A tyrosine on a loop of the Rieske domain-containing protein from Microbacteriaceae marked the site for a 74-residue minibinder, whose first and third helices both rested against it. All the structures and binding effects described here came from a prediction model, not from laboratory tests.

Target sequence: MVLPFPPDCPPDDAVSMEGTFYRLAVRGLAVDDSTTPACWLRPYETRKGDLYAKEHECAAHGLSLFGSKDDLDEARDINPRIAAKPVAAVTITTADGVLKHTPTDASASHHDWWTEPYDLIPEAIIIEAPREVA

Starting binder: NNAFDGKQEYYMYILEDEIDEILEFVKNGKFEEVKEKIEEVVEKYMKYFSEKTLREMVDFILMMVKGEIKKLKQ

This is the structural model for those sequences.
């Protein structure tokens, strides 16, 4: 069950954006498959994310996206388990919530997305198969 | 106000395997193995990330360990 955002969430510095973003999808999906709801679990809905969700409530309601396919490919180069995941492309409009740019050294285009409505399951398509290194 | 705020799922993507192993060690009370694995994480990822980011990644791991310990006490 997807829960409403906690107080002070989304962050005040998250903004509406539009464009194509990239999401690491669940294993087993092939190119041209639609994503499933399992691809869009918020961190608090996962066992490992639940471990930190109480202390970091707002972050636990956000969905990680990459604004650049190249950044996602770098993450796949770093970890074979990431390389084993198919890649989905999602088109976001300004009506679909807010995003915050949260870059790291190896992922300059990383964003968190707080969807509108808070329980949105986006329609998205797998655009790239897992790498064979897995 | 943690430095990794907003990046938790990204660090989970990067560290998925190591976190699974560390949490299993925590469940079994093998805290020397937790320490050794964290040291391995630092060595493995130092060629990809700055010292600042490595500190954030370690802090994220320690938060996950703390969370697991709390769950085991319940």
């Amino acid at each position: 069950m997807v829960l409403p955002f906690p107080p002070d969430c989304p962050p005040d510095d998250a903004v509406s954006m539009e464009g194509t973003f990239y999401r690491l999808a669940v294993r087993g999906l092939a190119v041209d498959d639609s994503t499933t709801p399992a691809c869009w679990l918020r961190p608090y809905e996962t066992r490992k994310g639940d471990l930190y969700a109480k202390e970091h409530e707002c972050a636990a309601h956000g969905l990680s996206l990459f604004g650049s396919k190249d950044d996602l490919d770098e993450a796949r180069d770093i970890n074979p388990r990431i390389a084993a995941k198919p890649v989905a492309a999602v088109t976001i409009t300004t009506a679909d919530g807010v995003l915050k740019h949260t870059p790291t050294d190896a992922s300059a285009s990383h964003h968190d997305w707080w969807t509108e409505p808070y329980d949105l399951i986006p329609e998205a398509i797998i655009i790239e198969a897992p790498r064979e290194v897995a | 106000n943690n430095a990794f705020d907003g990046k938790q799922e990204y660090y989970m993507y990067i560290l998925e395997d190591e976190i699974d192993e560390i949490l299993e060690f925590v469940k079994n009370g093998k805290f020397e193995e937790v320490k050794e694995k964290i040291e391995e994480v630092v060595e493995k990822y130092m060629k990809y990330f700055s010292e600042k980011t490595l500190r954030e990644m370690v802090d994220f791991i320690l938060m996950m360990v703390k969370g697991e310990i709390k769950k085991l006490k319940q």

## Mutant 1: F49L

The binder's loop residue F49 lay against the target's I78 and A106. With F49L, predicted binding stayed put, and the mutation was not kept. Leucine touched target D105 and A106, while the binder's F4 gained contacts and its E9 lost polar ones, changes that may have cancelled out.

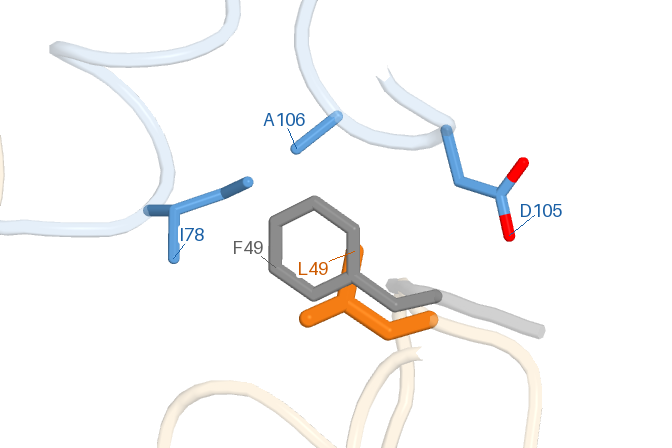
F49L with target I78, D105 and A106, showing the old side chain in gray, the new one in orange and target residues in blue. These views use one predicted model apiece and draw its polar contacts as dashes; a bond that most other predictions lack is treated as absent in the text.

## Mutant 2: M63H

In the binder's third helix, M63 rested on the target's Y52 and H56. M63H probably compromised binding, according to the model. The mutant could not be placed confidently on the target. Perhaps a polar ring was a poor substitute for flexible, greasy methionine.

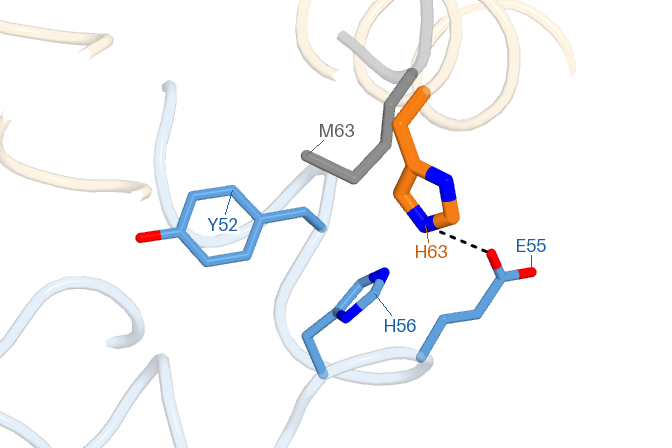
M63H with target Y52, E55 and H56.

## Mutant 3: I14K

I14, in the binder's first helix, touched the target's A75 and I78, and its backbone hydrogen-bonded to target N79. Carrying I14K, the modelled complex appeared far less stable than with the best design so far. No reliable arrangement emerged, plausibly because burying a charge against this hydrophobic patch was costly.

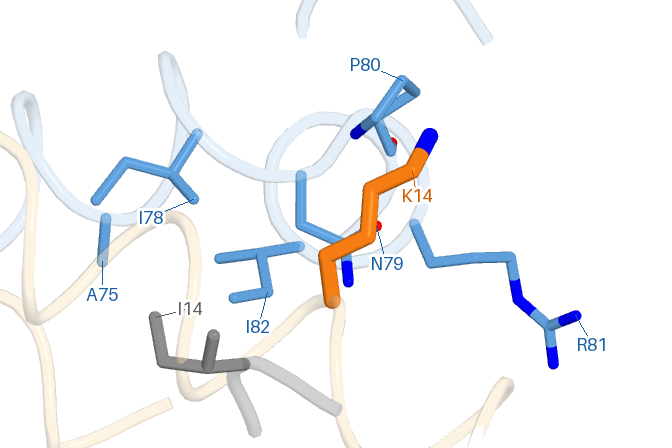
I14K laid onto the earlier design's pose, with target A75, I78, N79 and I82.

## Mutant 4: D5Y

D5, in the binder's opening loop, only grazed the target's H56 and A59. The D5Y mutant was predicted to be looser than the best design so far. Its placement was uncertain, leaving no contacts to explain why.

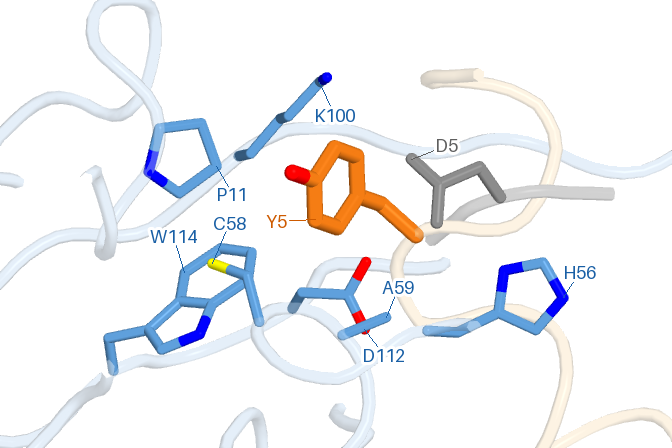
D5Y with target residues including H56, A59 and K100.

## Mutant 5: A3S

A3, in the same loop, had no lasting contact with the target. Given A3S, the binder was expected to bind better, and this became the best design so far. Serine found no steady partner either, and the binder's F49 lost touch with target I78, so the contacts did not explain the gain.

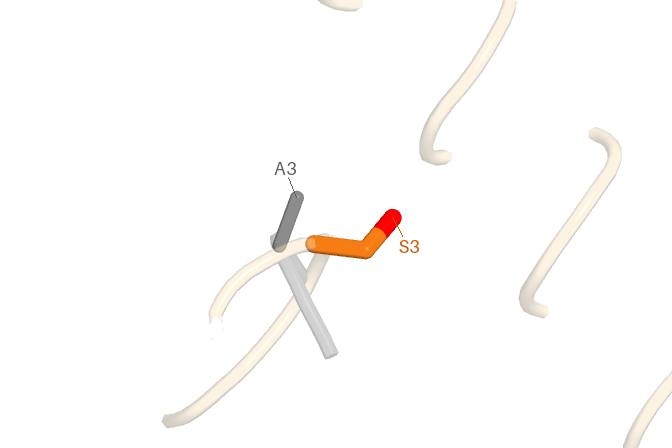
A3S, with no target residue near enough to draw.

## Mutant 6: F60W

The binder's F60, in the third helix, leaned on the target's Y52. With F60W, computed binding dropped. Tryptophan held no consistent contact with the target, suggesting that the larger ring could not settle where phenylalanine had.

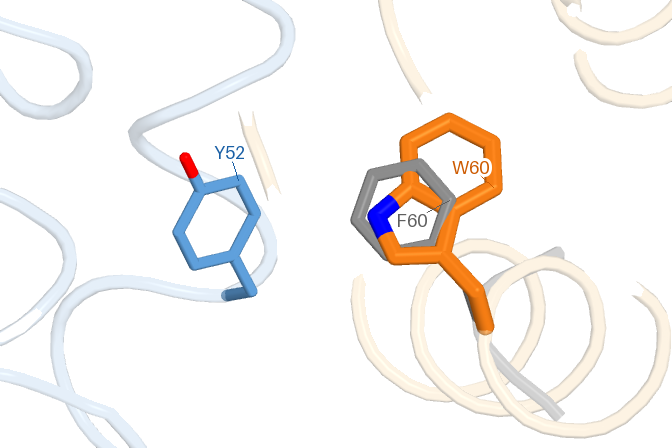
F60W with target Y52.

## Mutant 7: L23K

L23, in the binder's first helix, nestled against the target's K48 and L51. When L23K was made, predicted binding went down. Lysine still reached L51 but lost K48 and sat near the target's R47, where repulsion between positive charges was a likely cost.

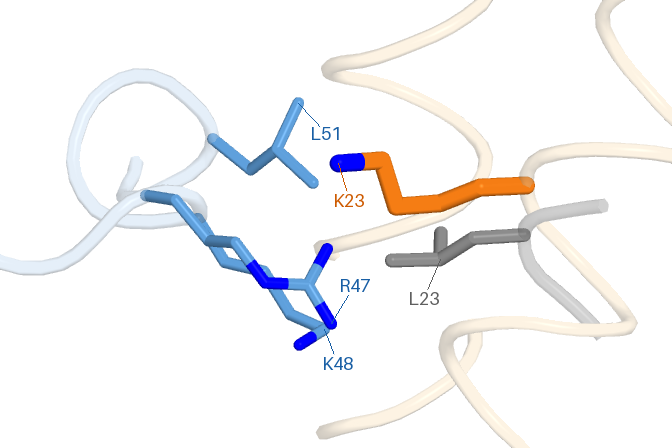
L23K with target R47, K48 and L51.

## Mutant 8: D5F

With A3S in place, the binder's D5 formed a salt bridge with the target's K100. D5F probably improved binding, by the model's estimate, and A3S+D5F became the best design so far.

Phenylalanine gave up the bridge and merely brushed target A59. However, the binder's K7 gained contacts with target H110 and D112, and its Q8 with A59, while its E9 and Y13 lost hydrogen bonds. The benefit may have come from resettling the loop. Tyrosine had fared worse here, but either its hydroxyl or the absence of A3S could have made that difference.

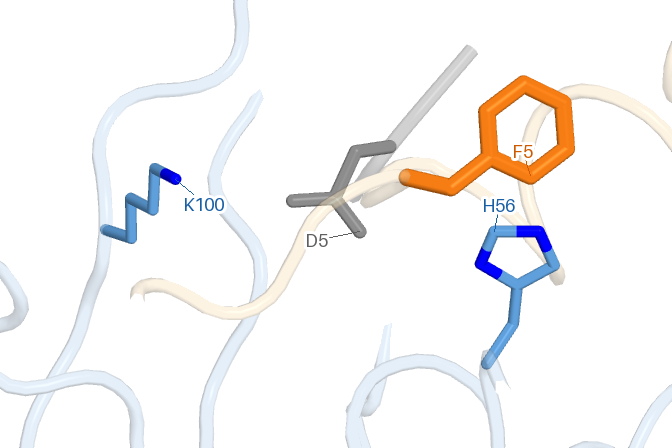
D5F with target H56 and K100.

## Mutant 9: F5L

The binder's new F5 made only glancing contact with target A59. With F5L, the predicted complex looked far less stable than with the best design so far. Leucine did pack against target H56, so the contacts offered no clear cause. The loop may have depended on phenylalanine's particular shape.

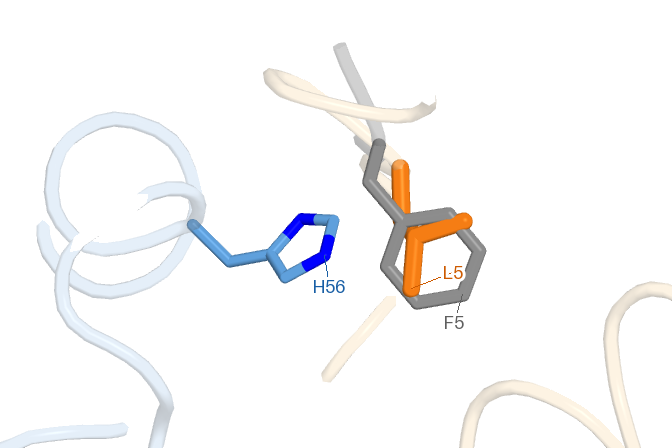
F5L with target H56.

## Mutant 10: Y13L

Y13, in the binder's first helix, sat against the target's L24 and I82. Y13L was computed to be on par with the best design so far and was not carried forward. Leucine kept both contacts, and the binder's F4 gained packing elsewhere. Hydrophobic bulk seemed sufficient here, with or without a ring.

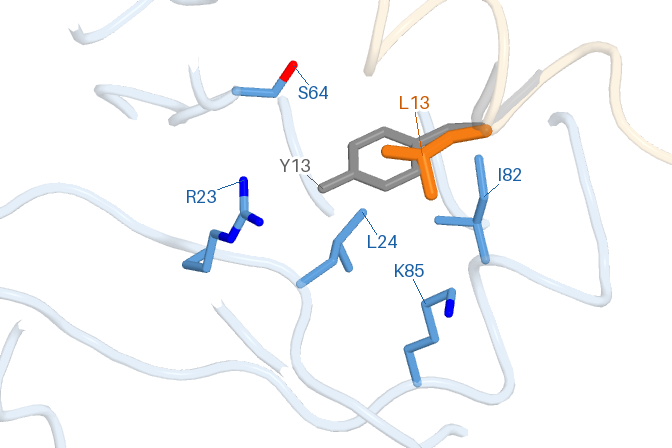
Y13L with target residues including L24 and I82.

## Mutant 11: D17Y

One turn along, the binder's D17 lay against the target's R81 and formed a salt bridge with it. Given D17Y, the binder was predicted to bind worse. Tyrosine preserved the packing but not the bridge, which suggested that the negative charge mattered.

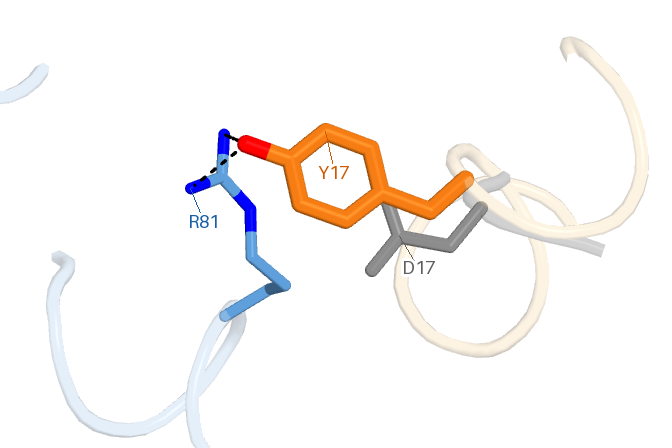
D17Y with target R81.

## Mutant 12: I19G

The binder's I19, also in the first helix, rested on the target's K48. With I19G, modelled binding dropped sharply. Glycine made no lasting contact, and K48 also lost its packing with the binder's M12 and its salt bridge with the binder's E16. Glycine, which has no side chain and tends to loosen helices, probably unsettled this whole stretch.

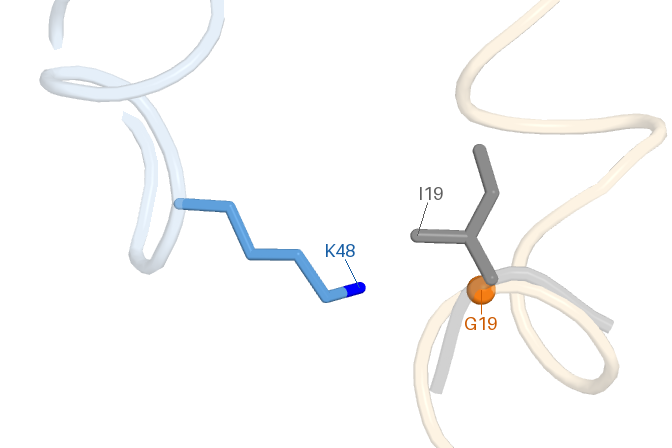
I19G with target K48.

## Mutant 13: E16F

E16, on the same binder helix, formed salt bridges with the target's K48 and R81. When E16F was made, predicted binding went down steeply. The model found no dependable placement, likely because an uncharged ring could not stand in for an acid between positive side chains.

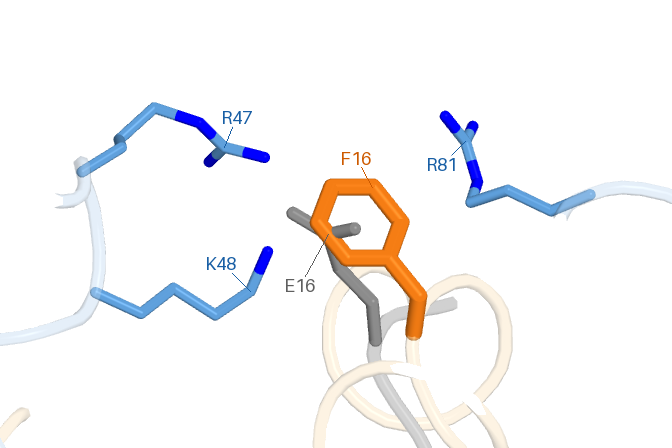
E16F with target R47, K48 and R81.

## Mutant 14: Q8M

Q8, at the start of the binder's first helix, touched the target's P43, Y52 and A59. The prediction was that Q8M would compromise binding. Methionine kept those partners and added target H56, so lost packing could not account for the result. Glutamine's polar tip may have suited the spot better.

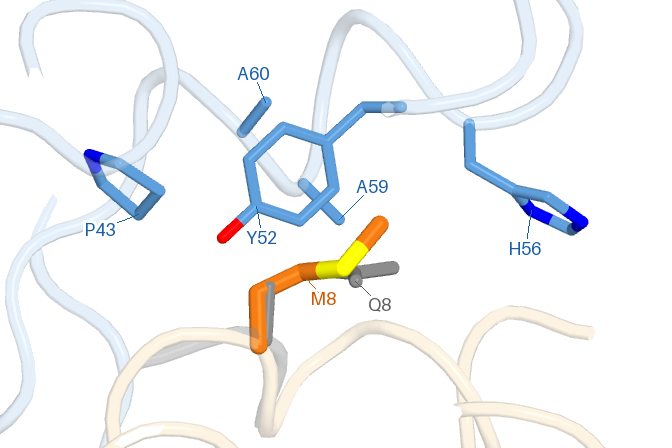
Q8M with target P43, Y52, H56 and A59.

## Mutant 15: I14F

The binder's I14 now lay against target I82, with its backbone still hydrogen-bonded to target N79. Carrying I14F, the modelled complex appeared far more stable, and A3S+D5F+I14F became the best design so far.

Phenylalanine kept the hydrogen bond and spread across the target's A75, I78, N79 and I82. The binder's S3 and F4 also gained contacts. A broad nonpolar ring probably covered this patch more fully than isoleucine, consistent with the poor showing of charged lysine.

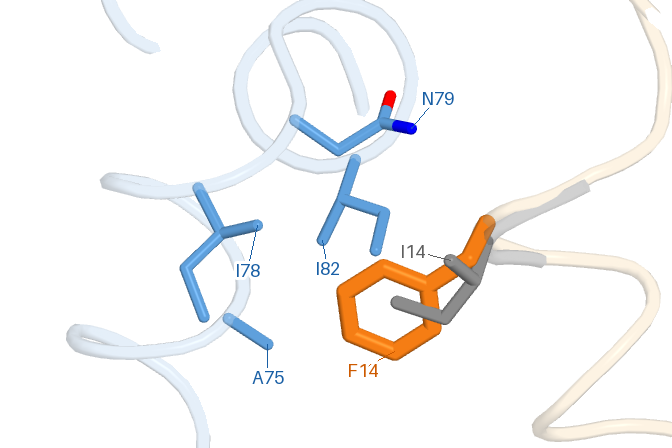
I14F with target A75, I78, N79 and I82.

## Mutant 16: S50H

The binder's loop residue S50 hydrogen-bonded to the target's D105 through both backbone and side chain. S50H was predicted to bind about as tightly as the best design so far, and serine stayed. Histidine retained both bonds and added packing against D105, which apparently contributed little.

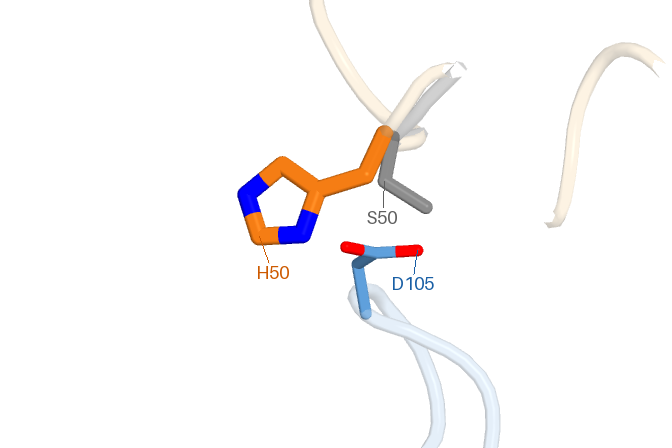
S50H with target D105.

## Mutant 17: Y11L

Y11, in the binder's first helix, just skimmed the target's T104. Given Y11L, the binder was expected to bind worse. Leucine had no stable target contact, and the binder's E9 lost its packing with target P43. Tyrosine may have helped position the helix, though the contacts gave little evidence.

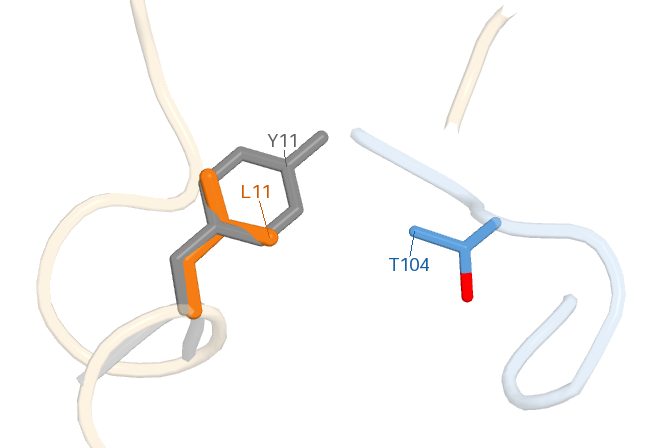
Y11L with target T104.

## What this target wants

The best design overall carried A3S+D5F+I14F. It was predicted to bind far better than the starting binder, with a confidently modelled interface.

Final binder: NNSFFGKQEYYMYFLEDEIDEILEFVKNGKFEEVKEKIEEVVEKYMKYFSEKTLREMVDFILMMVKGEIKKLKQ

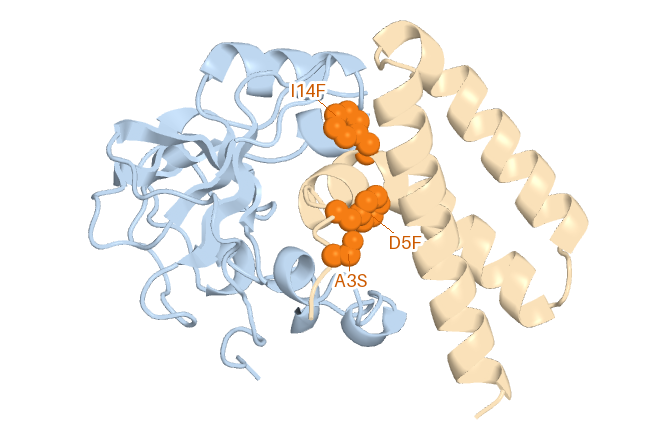
The final complex, with the target in pale blue, the binder in pale orange and side chains that differ from the start as orange spheres.

The predictions favored an interface built around the binder's first helix. Phenylalanine at 14 covered the target's hydrophobic patch around I78 and I82, while either tyrosine or leucine served at 13. Acids at binder positions 16 and 17 met the target's K48 and R81, and hydrophobic side chains at 19 and 23 lay along K48. Glutamine was preferred to methionine at 8, and tyrosine to leucine at 11.

Elsewhere in the binder, the predictions favored F60 and M63 against the target's Y52, and accepted serine or histidine at 50 as a hydrogen-bond partner for target D105. They also favored serine at 3 and phenylalanine at 5, for less obvious reasons.

They disfavored lysine on the hydrophobic patch or beside target R47, aromatic rings in place of the acids at 16 and 17, glycine at 19, leucine at 5, and tryptophan at 60 or histidine at 63 beside the target's Y52.